# Engineering a minibinder against an MPN domain-containing protein

Target, an MPN domain-containing protein from Gammaproteobacteria: MSTINLSPVFPANEQRVIQRALRLLEKYQRQPSESFTSASLTKTWLQLQMAHLEREVFIVMYLDNQHCLLERETLFTGTLSHTEVHPREVVKSALKHNAAAVILAHNHPSGTTEISQQDKYVTQRIAKALALVEVRVLDHLVVGKEVVSFAECGLL

Starting binder, 66 residues: SPPEVLSRDASRLKGGSLEDALRFLLALMRMVEEAARRGADREVIREQLEERVDDGLAEMERRRAQ

The predicted pose of the binder on its target:
């Protein structure tokens, strides 16, 4: 992992402007044609949220049956480790938000989008736990310079 | 008029859908990256970014009211 590629192009002030706009736009999720069923929309939204972050962040997007966003939560920050991911906490949050489905995402500050064995393991653990409570994992997106989808790679 | 660091024409909101709004914001992010790469003044970048975002959100509000 390289720390020399952390870019200052989006310092905190500019990031806050983008995040404010994104929070306001979340109000427009009530129209079914604008749900998170489109890969293109989902990837664009995640790039706005995560592509410029200086640290690794793992988030869960909780969706209703129409794939409209109910809530997004940061599951953890820092390098992904299977011992730091607790599927029971994801299950608790999914039930709290009455989610029918989730989308997982994390970023690589280096800009790379390679899917690691750790990423695969964590995804499988979460998917198995959520399946028991009938919540689908629709995808796991890795956000770097571009966005790579587990589903498009045959890993979900 | 003052020189534009973030072009209005290249970053205009194209429609009223959520996807249109997200693409608008992504275009602004990419323009900020380019302006920073050119060495533009960081405060001018931030001020124009705020202006473009506020203009776009106001446009979204008008389209919702129709």
């Amino acid at each position: 992992m390289s720390t020399i590629n952390l870019s200052p192009v989006f310092p905190a002030n500019e990031q806050r402007v983008i995040q404010r706009a994104l929070r306001l736009l979340e109000k427009y999720q009530r129209q079914p044609s604008e749900s998170f069923t489109s890969a293109s929309l989902t990837k664009t939204w995640l790039q706005l949220q995560m592509a410029h972050l200086e640290r690794e962040v793992f988030i869960v997007m909780y969706l209703d049956n129409q794939h409209c966003l109910l809530e997004r939560e940061t599951l953890f920050t820092g390098t992904l480790s299977h011992t730091e991911v607790h599927p029971r906490e994801v299950v608790k949050s999914a039930l709290k938000h009455n989610a029918a489905a989730v989308i997982l995402a994390h970023n690589h500050p280096s800009g790379t989008t390679e899917i690691s064995q750790q990423d695969k393991y964590v995804t499988q653990r979460i998917a198995k736990a959520l399946a028991l409570v009938e919540v689908r994992v629709l995808d796991h997106l890795v956000v770097g310079k571009e966005v790579v989808s587990f589903a498009e790679c045959g890993l979900l | 008029s003052p020189p534009e660091v973030l072009s209005r024409d290249a970053s205009r909101l194209k429609g009223g859908s959520l996807e249109d709004a997200l693409r608008f914001l992504l275009a602004l992010m990419r323009m900020v990256e380019e302006a920073a790469r050119r060495g533009a003044d960081r405060e001018v970048i931030r001020e124009q970014l705020e202006e473009r975002v506020d203009d776009g959100l106001a446009e979204m509000e008008r389209r919702r009211a129709q």

The site was largely helical. One stretch of the target presented Val17, Ala21, Leu25 and Tyr28, another presented Leu41, Trp45 and Leu48, and polar residues such as Glu14, Glu34 and Ser40 lay nearby. The binder met this surface with two helices.

All structures and binding outcomes here were predicted by computer, and none was measured. Each candidate carried binder mutations made on the template, meaning the best design up to that point.

## Candidate 1

The first candidate combined p.Ser17Thr, in a loop that grazed target Glu34, with p.Met29Gln, where helix 1 rested on target Phe10. The prediction was that the pair weakened binding, so the template stood. No reliable pose emerged. Disturbing the Phe10 contact may have mattered, but neither mutation was isolated.

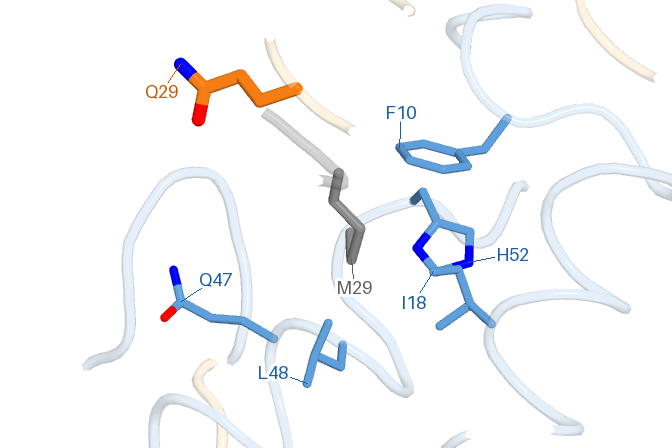
The p.Met29Gln variant is overlaid on the template pose, with the old side chain gray, the new one orange, and target residues including Phe10, Ile18 and Leu48 blue. Dashes in these pictures mark polar contacts in a single prediction; some don't hold up in repeat predictions, and the text doesn't count them.

## Candidate 2

Here p.Met29Gln was paired with p.Met60Phe in helix 2. Binder Met29 had touched target Phe10, and binder Met60 target Leu25 and Tyr28. As modelled, the pair likely disfavored complex formation. The binder could not be placed with confidence, so contacts offered no explanation.

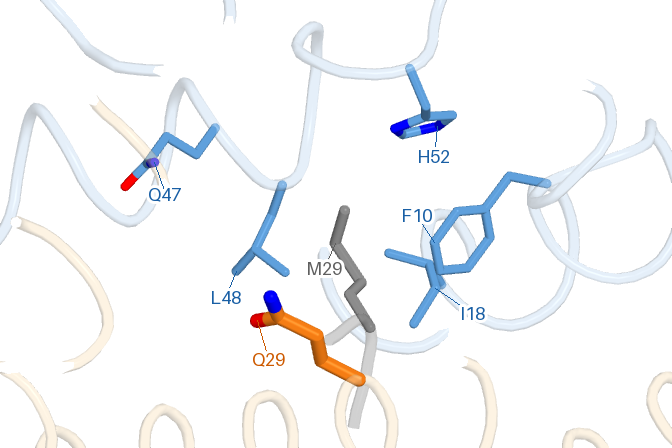
The p.Met29Gln variant is laid onto the template pose near target Phe10, Gln47 and Leu48.

## Candidate 3

The mutation p.Met60Phe was made alone, replacing the methionine against target Leu25 and Tyr28. If the binder carried it, the complex was expected to form less readily. The pose was uncertain. A rigid ring may have fitted this template less easily than flexible methionine.

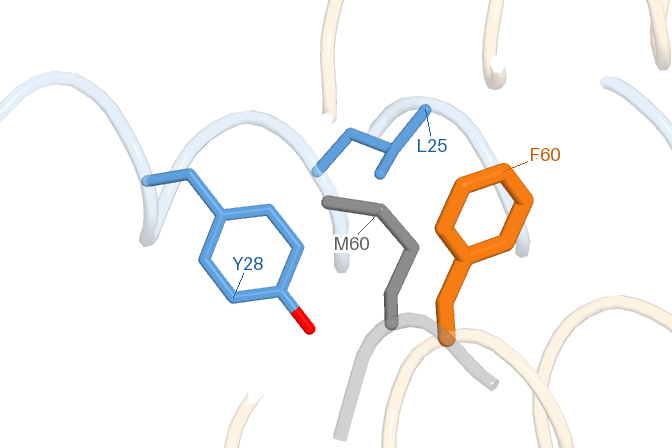
The p.Met60Phe variant is superposed on the template pose beside target Leu25 and Tyr28.

## Candidate 4

In helix 1, p.Leu25Trp enlarged a residue lying against target Ala21, Leu22 and Leu48. In helix 2, p.Arg46His shortened one against target Asn13 and Glu14. Scoring the pair suggested poorer predicted binding. No dependable pose resulted; tryptophan may have crowded the interface, although the histidine could also have contributed.

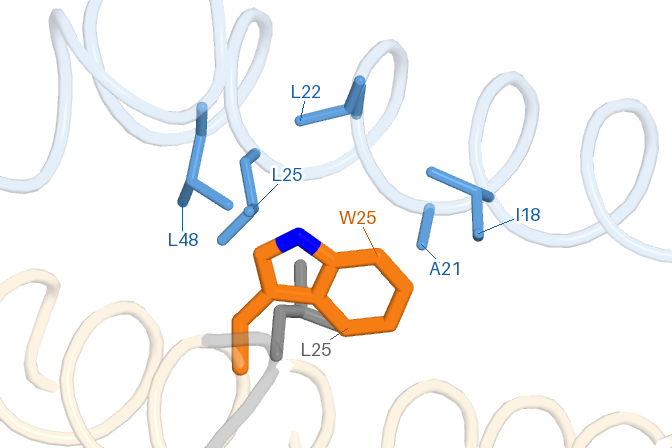
The p.Leu25Trp mutation is shown among target Ala21, Leu22 and Leu48.

## Candidate 5

This candidate joined p.Val32Trp, at a helix 1 valine touching target Phe10, to p.Met60Phe, at the methionine on target Leu25 and Tyr28. The prediction was that the pair greatly strengthened binding, and it became the template.

Binder Trp32 kept the contact with target Phe10 and reached Glu14, Gln15 and Ile18, while binder Phe60 kept the methionine's partners. Binder Leu25 drew away from target Leu22, and binder Met29 from target Phe10. Since candidate 3 differed only in lacking the tryptophan, the gain depended on Trp32, whose broad indole probably covered surface beyond valine's reach.

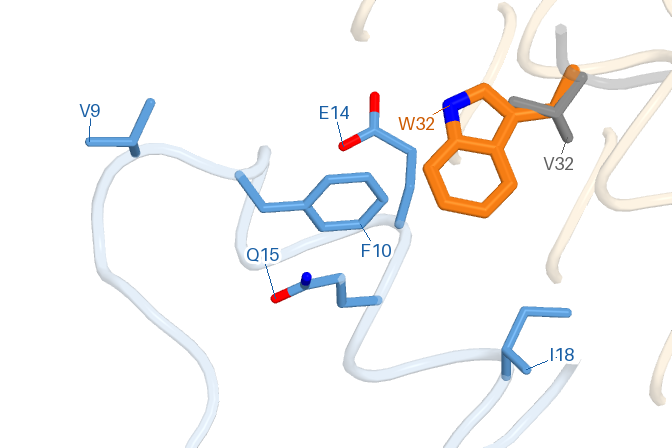
The p.Val32Trp mutation appears with target Phe10, Glu14, Gln15 and Ile18.

## Candidate 6

On the new template, p.Ser17Arg altered the serine skimming target Glu34, and p.Leu49His replaced a helix 2 leucine on target Glu14, Val17 and Ile18. By prediction, the pair likely disfavored complex formation strongly. No clear pose was found. Polar histidine may have suited the aliphatic patch poorly, though its effect was not separated from the arginine's.

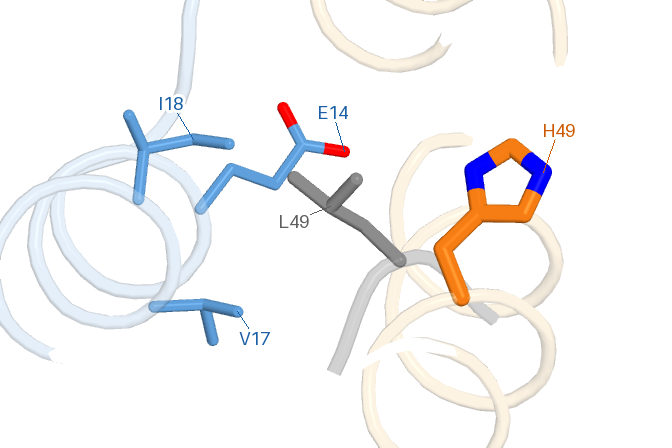
The p.Leu49His mutation is drawn beside target Glu14, Val17 and Ile18.

## Candidate 7

The mutation p.Glu61Arg reversed the charge of a helix 2 residue hydrogen-bonded to target Tyr28. With this change, the complex was expected to form about as readily, and the template was retained. Binder Arg61 only brushed the tyrosine, and binder Arg64 lost its hydrogen bond to target Gln31. These bonds apparently contributed little, perhaps because water could replace them.

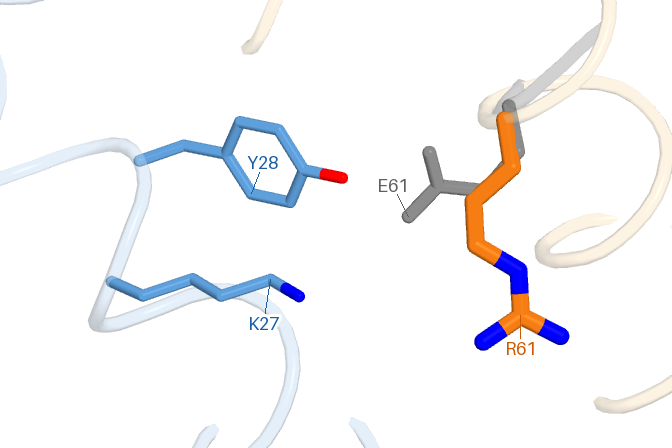
The p.Glu61Arg mutation is shown near target Lys27 and Tyr28.

## Candidate 8

Next, p.Leu25Tyr changed the leucine on target Ala21 and Leu48, while p.Arg42Tyr removed a helix 2 arginine that touched target Pro11 and formed a salt bridge with target Glu14. Scoring suggested much poorer predicted binding. Without a trustworthy pose, crowding at binder position 25 and loss of the charge pair both remained plausible causes.

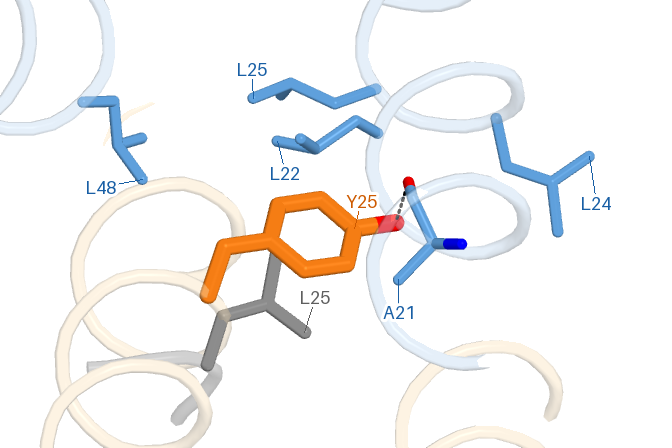
The p.Leu25Tyr mutation appears among target Ala21, Leu22 and Leu48.

## Candidate 9

Two helix 1 mutations were combined, p.Leu18Asn and p.Arg23His. Binder Leu18 had contacted target Leu25, Tyr28, Gln29, Glu34 and Leu41, with a backbone hydrogen bond to Glu34; binder Arg23 had hydrogen-bonded to target Ser40. The prediction was that the pair weakened binding.

Binder Asn18 touched only target Glu34, and binder His23 grazed target Thr44. Nearby packing shifted, with binder Leu57 moving from target Leu25 to Leu24. Reduced nonpolar coverage, the missing Ser40 bond, or both probably accounted for the decline.

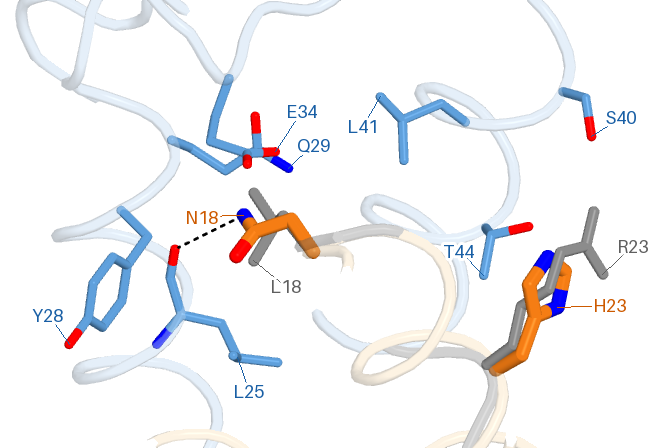
The p.Leu18Asn and p.Arg23His mutations are shown with target Leu25, Glu34, Ser40 and Thr44.

## Candidate 10

The single mutation p.Leu57Lys replaced a helix 2 leucine seated on target Ala21 and Leu25. As computed, it likely disfavored complex formation by a wide margin. No convincing pose remained. The probable cost was placing a charged amine against a nonpolar surface that could not compensate for its lost hydration.

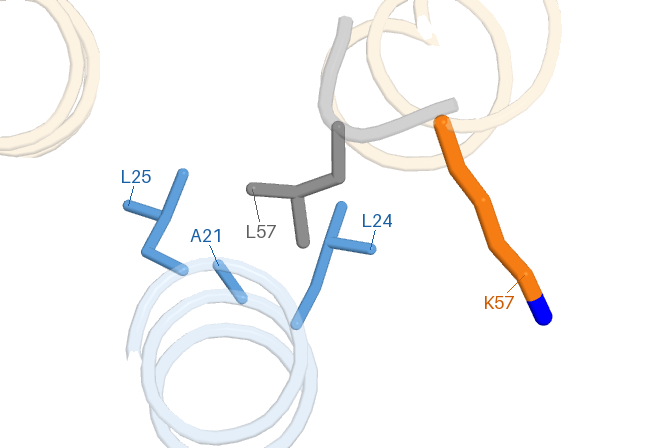
The p.Leu57Lys mutation is drawn with target Ala21, Leu24 and Leu25.

## Candidate 11

Here p.Leu22Arg replaced a helix 1 leucine among target Leu41, Thr44, Trp45 and Leu48, and p.Trp32Val removed the indole on target Phe10, Glu14, Gln15 and Ile18. If the binder carried both, the complex was expected to form far less readily.

Binder Arg22 hydrogen-bonded to target Gln29 but lost target Leu41, and binder Val32 touched only target Glu14. Binder Leu18 also lost its backbone bond to target Glu34. The new hydrogen bond presumably could not offset a buried charge and reduced packing.

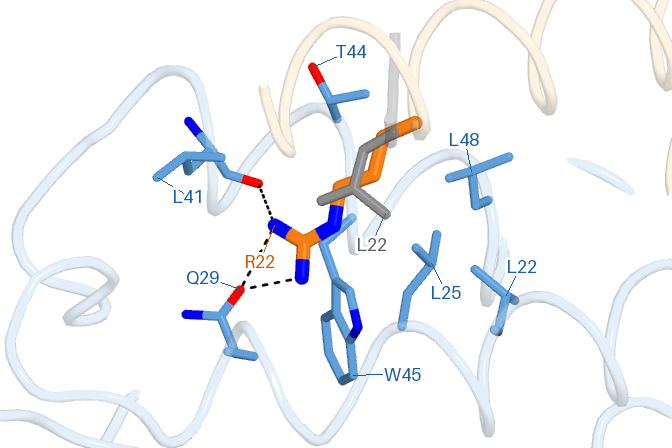
The p.Leu22Arg mutation appears with target Gln29, Leu41, Trp45 and Leu48.

## Candidate 12

The mutation p.Leu18Lys changed the leucine spanning target Leu25, Tyr28, Gln29, Glu34 and Leu41, while p.Arg30Glu changed a helix 1 arginine in glancing contact with target Gln47, Lys145 and Glu146. Scoring pointed to far poorer predicted binding.

Binder Lys18 kept target Gln29 and Glu34, hydrogen-bonding to the latter's backbone, but lost the hydrophobic partners. Binder Glu30 made no lasting contact. As in candidate 9, lost packing at position 18 was a plausible but unisolated cause.

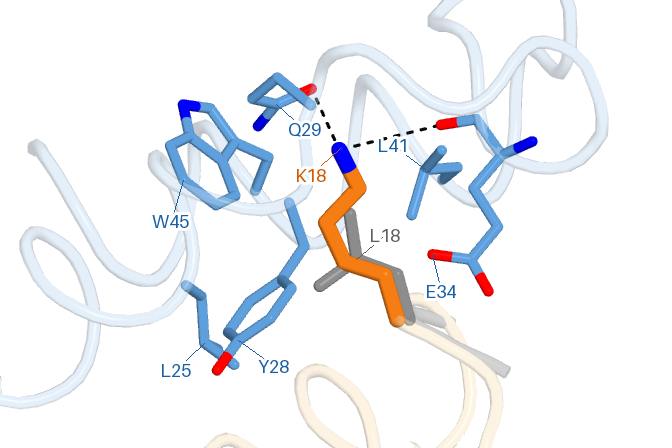
The p.Leu18Lys mutation is shown among target Leu25, Tyr28, Gln29 and Glu34.

## Candidate 13

This time p.Leu22Arg stood alone, at the leucine against target Leu41, Thr44, Trp45 and Leu48. The prediction was that it greatly weakened binding. No reliable pose was obtained even with binder Trp32 present, suggesting that this mostly hydrophobic patch tolerated a long, charged side chain poorly.

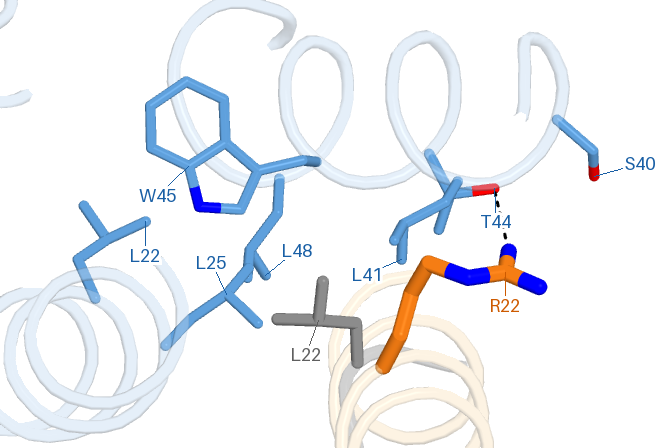
The p.Leu22Arg mutation is drawn beside target Leu41, Thr44, Trp45 and Leu48.

## Candidate 14

This candidate paired p.Leu25Lys, at the leucine on target Ala21 and Leu48, with p.Arg46Ala, at the arginine on target Asn13. In the model, the pair likely disfavored complex formation severely. The pose was unresolved. Lysine may have been ill suited to nonpolar neighbors, though truncating the arginine could have mattered too.

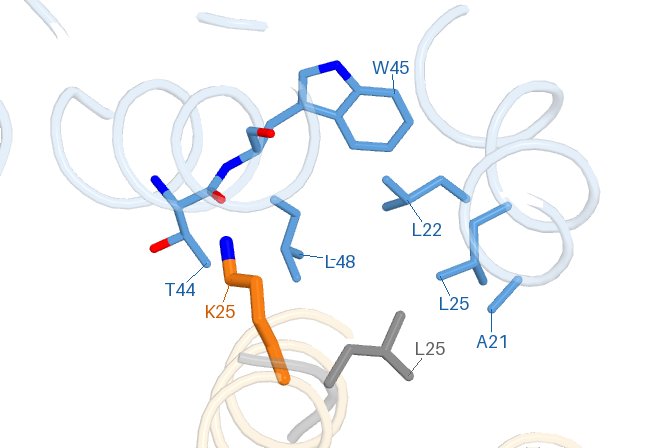
The p.Leu25Lys variant is overlaid on the template pose near target Ala21, Leu22 and Leu48.

## Candidate 15

The mutation p.Ser17Arg, at the serine grazing target Glu34, accompanied p.Leu26Ile, at a helix 1 leucine on target Thr44, Gln47 and Leu48. With both, the complex was expected to form far less readily. No firm placement emerged. Isoleucine's β-branch may have disturbed helical packing, but the arginine, shared with candidate 6, was equally suspect.

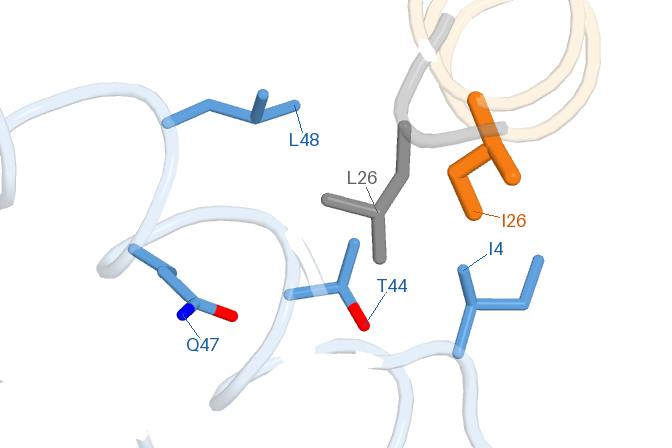
The p.Leu26Ile mutation appears beside target Thr44, Gln47 and Leu48.

## Candidate 16

In helix 2, p.Arg42Gly removed the side chain contacting target Pro11 and Glu14, and p.Phe60Asp replaced the ring on target Leu25 and Tyr28. Scoring suggested much poorer predicted binding. The pose was uncertain. Glycine could have sacrificed both the salt bridge and helix stability, while aspartate offered little nonpolar surface.

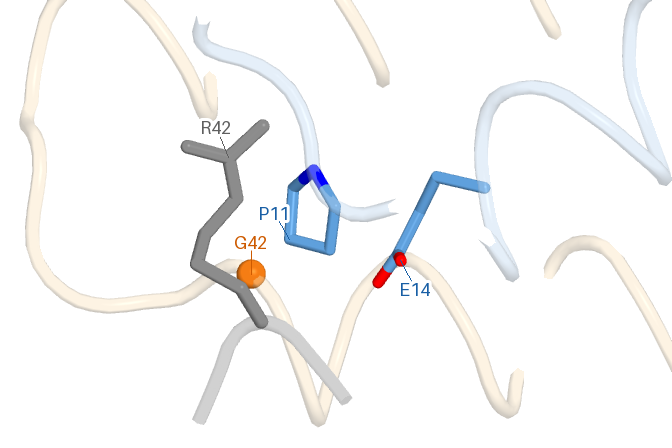
The p.Arg42Gly mutation is shown with target Pro11 and Glu14.

## Candidate 17

The mutation p.Met29Gln was made alone, at a methionine that in this template rested on target Leu48. The prediction was that it strengthened binding, and the candidate became the template.

Binder Gln29 kept that contact and hydrogen-bonded to target Gln15. Binder Trp32 also bonded to target Gln15 while leaving Phe10; binder Leu25 regained target Leu22, and binder Ile45 reached target Glu14. The amide probably helped organize a small polar network. Candidates 1 and 2 had lacked Trp32 and carried accompanying mutations, so glutamine's value seemed to depend on context.

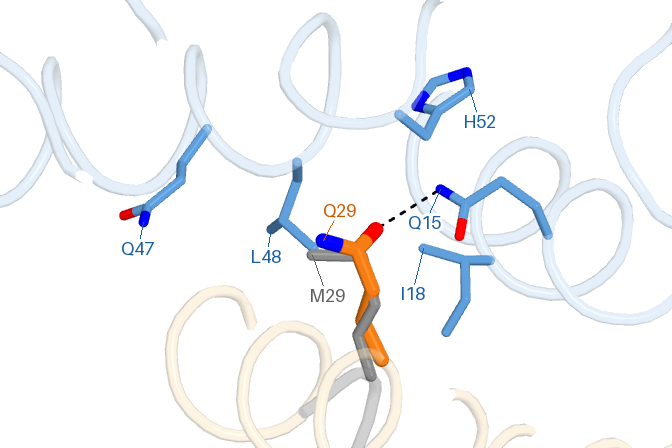
The p.Met29Gln mutation is drawn with target Gln15, Ile18 and Leu48.

## Candidate 18

Here p.Leu22Ala trimmed the leucine among target Leu41, Thr44, Trp45 and Leu48, and p.Leu57Ile reshaped the one on target Ala21 and Leu25. By prediction, the pair likely disfavored complex formation strongly. No dependable pose resulted. Alanine may have left a cavity, and isoleucine may have fitted less closely.

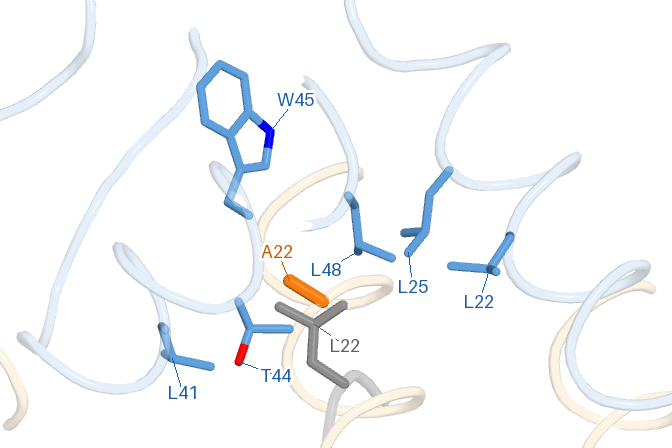
The p.Leu22Ala mutation appears among target Leu41, Thr44, Trp45 and Leu48.

## Candidate 19

In helix 1, p.Glu19Asp and p.Arg23Val changed residues that each hydrogen-bonded to target Ser40; the glutamate also lay against target Leu41. If the binder carried both, the complex was expected to form far less readily. Binder Asp19 retained only target Leu41, and binder Val23 brushed target Thr44. Aspartate was probably too short to reach the serine, and valine's side chain could not hydrogen-bond.

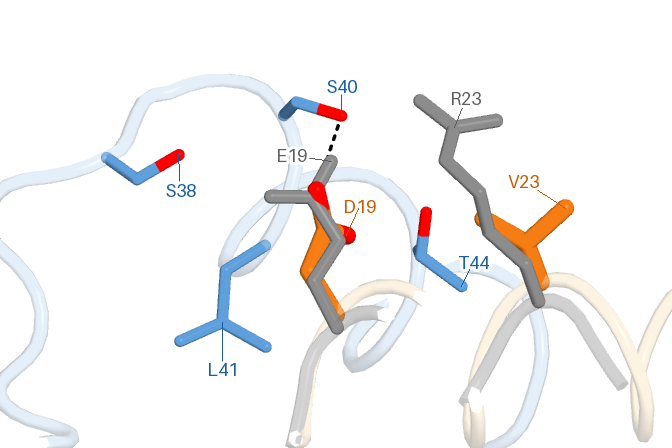
The p.Glu19Asp and p.Arg23Val mutations are shown near target Ser40, Leu41 and Thr44.

## The resulting design

Candidate 17 was the best overall. It carried p.Met29Gln, p.Val32Trp and p.Met60Phe, had a confidently modelled interface, and was predicted to bind far better than the starting binder.

Final sequence: SPPEVLSRDASRLKGGSLEDALRFLLALQRMWEEAARRGADREVIREQLEERVDDGLAEFERRRAQ

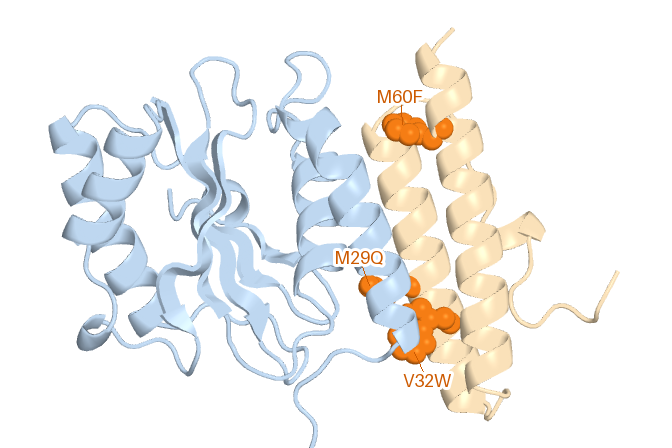
The whole final complex shows the target in pale blue and the binder in pale orange, with the mutated binder side chains Gln29, Trp32 and Phe60 as orange spheres.

## What the target asked of a binder

The predictions favored a leucine-rich core. Binder positions 18, 22, 25 and 26 on helix 1 and 49 and 57 on helix 2 covered the nonpolar surface around target Val17, Ala21, Leu25, Trp45 and Leu48. The evidence was cleanest at positions 22 and 57, since the others were changed only in pairs.

Beside that core, the predictions favored tryptophan at binder position 32 and, in its company, glutamine at 29, both hydrogen-bonded to target Gln15. Paired mutations also supported keeping binder Glu19 and Arg23 for target Ser40, and binder Arg42 for target Glu14. Binder Phe60 was carried forward without a demonstrated benefit of its own, and position 61 tolerated charge reversal.

The clearest thing to avoid, as modelled, was a positive charge at binder position 22 or 57. More tentatively, the predictions disfavored polar, bulkier, smaller or β-branched replacements for the core leucines, and shortening the side chains that reached target Ser40.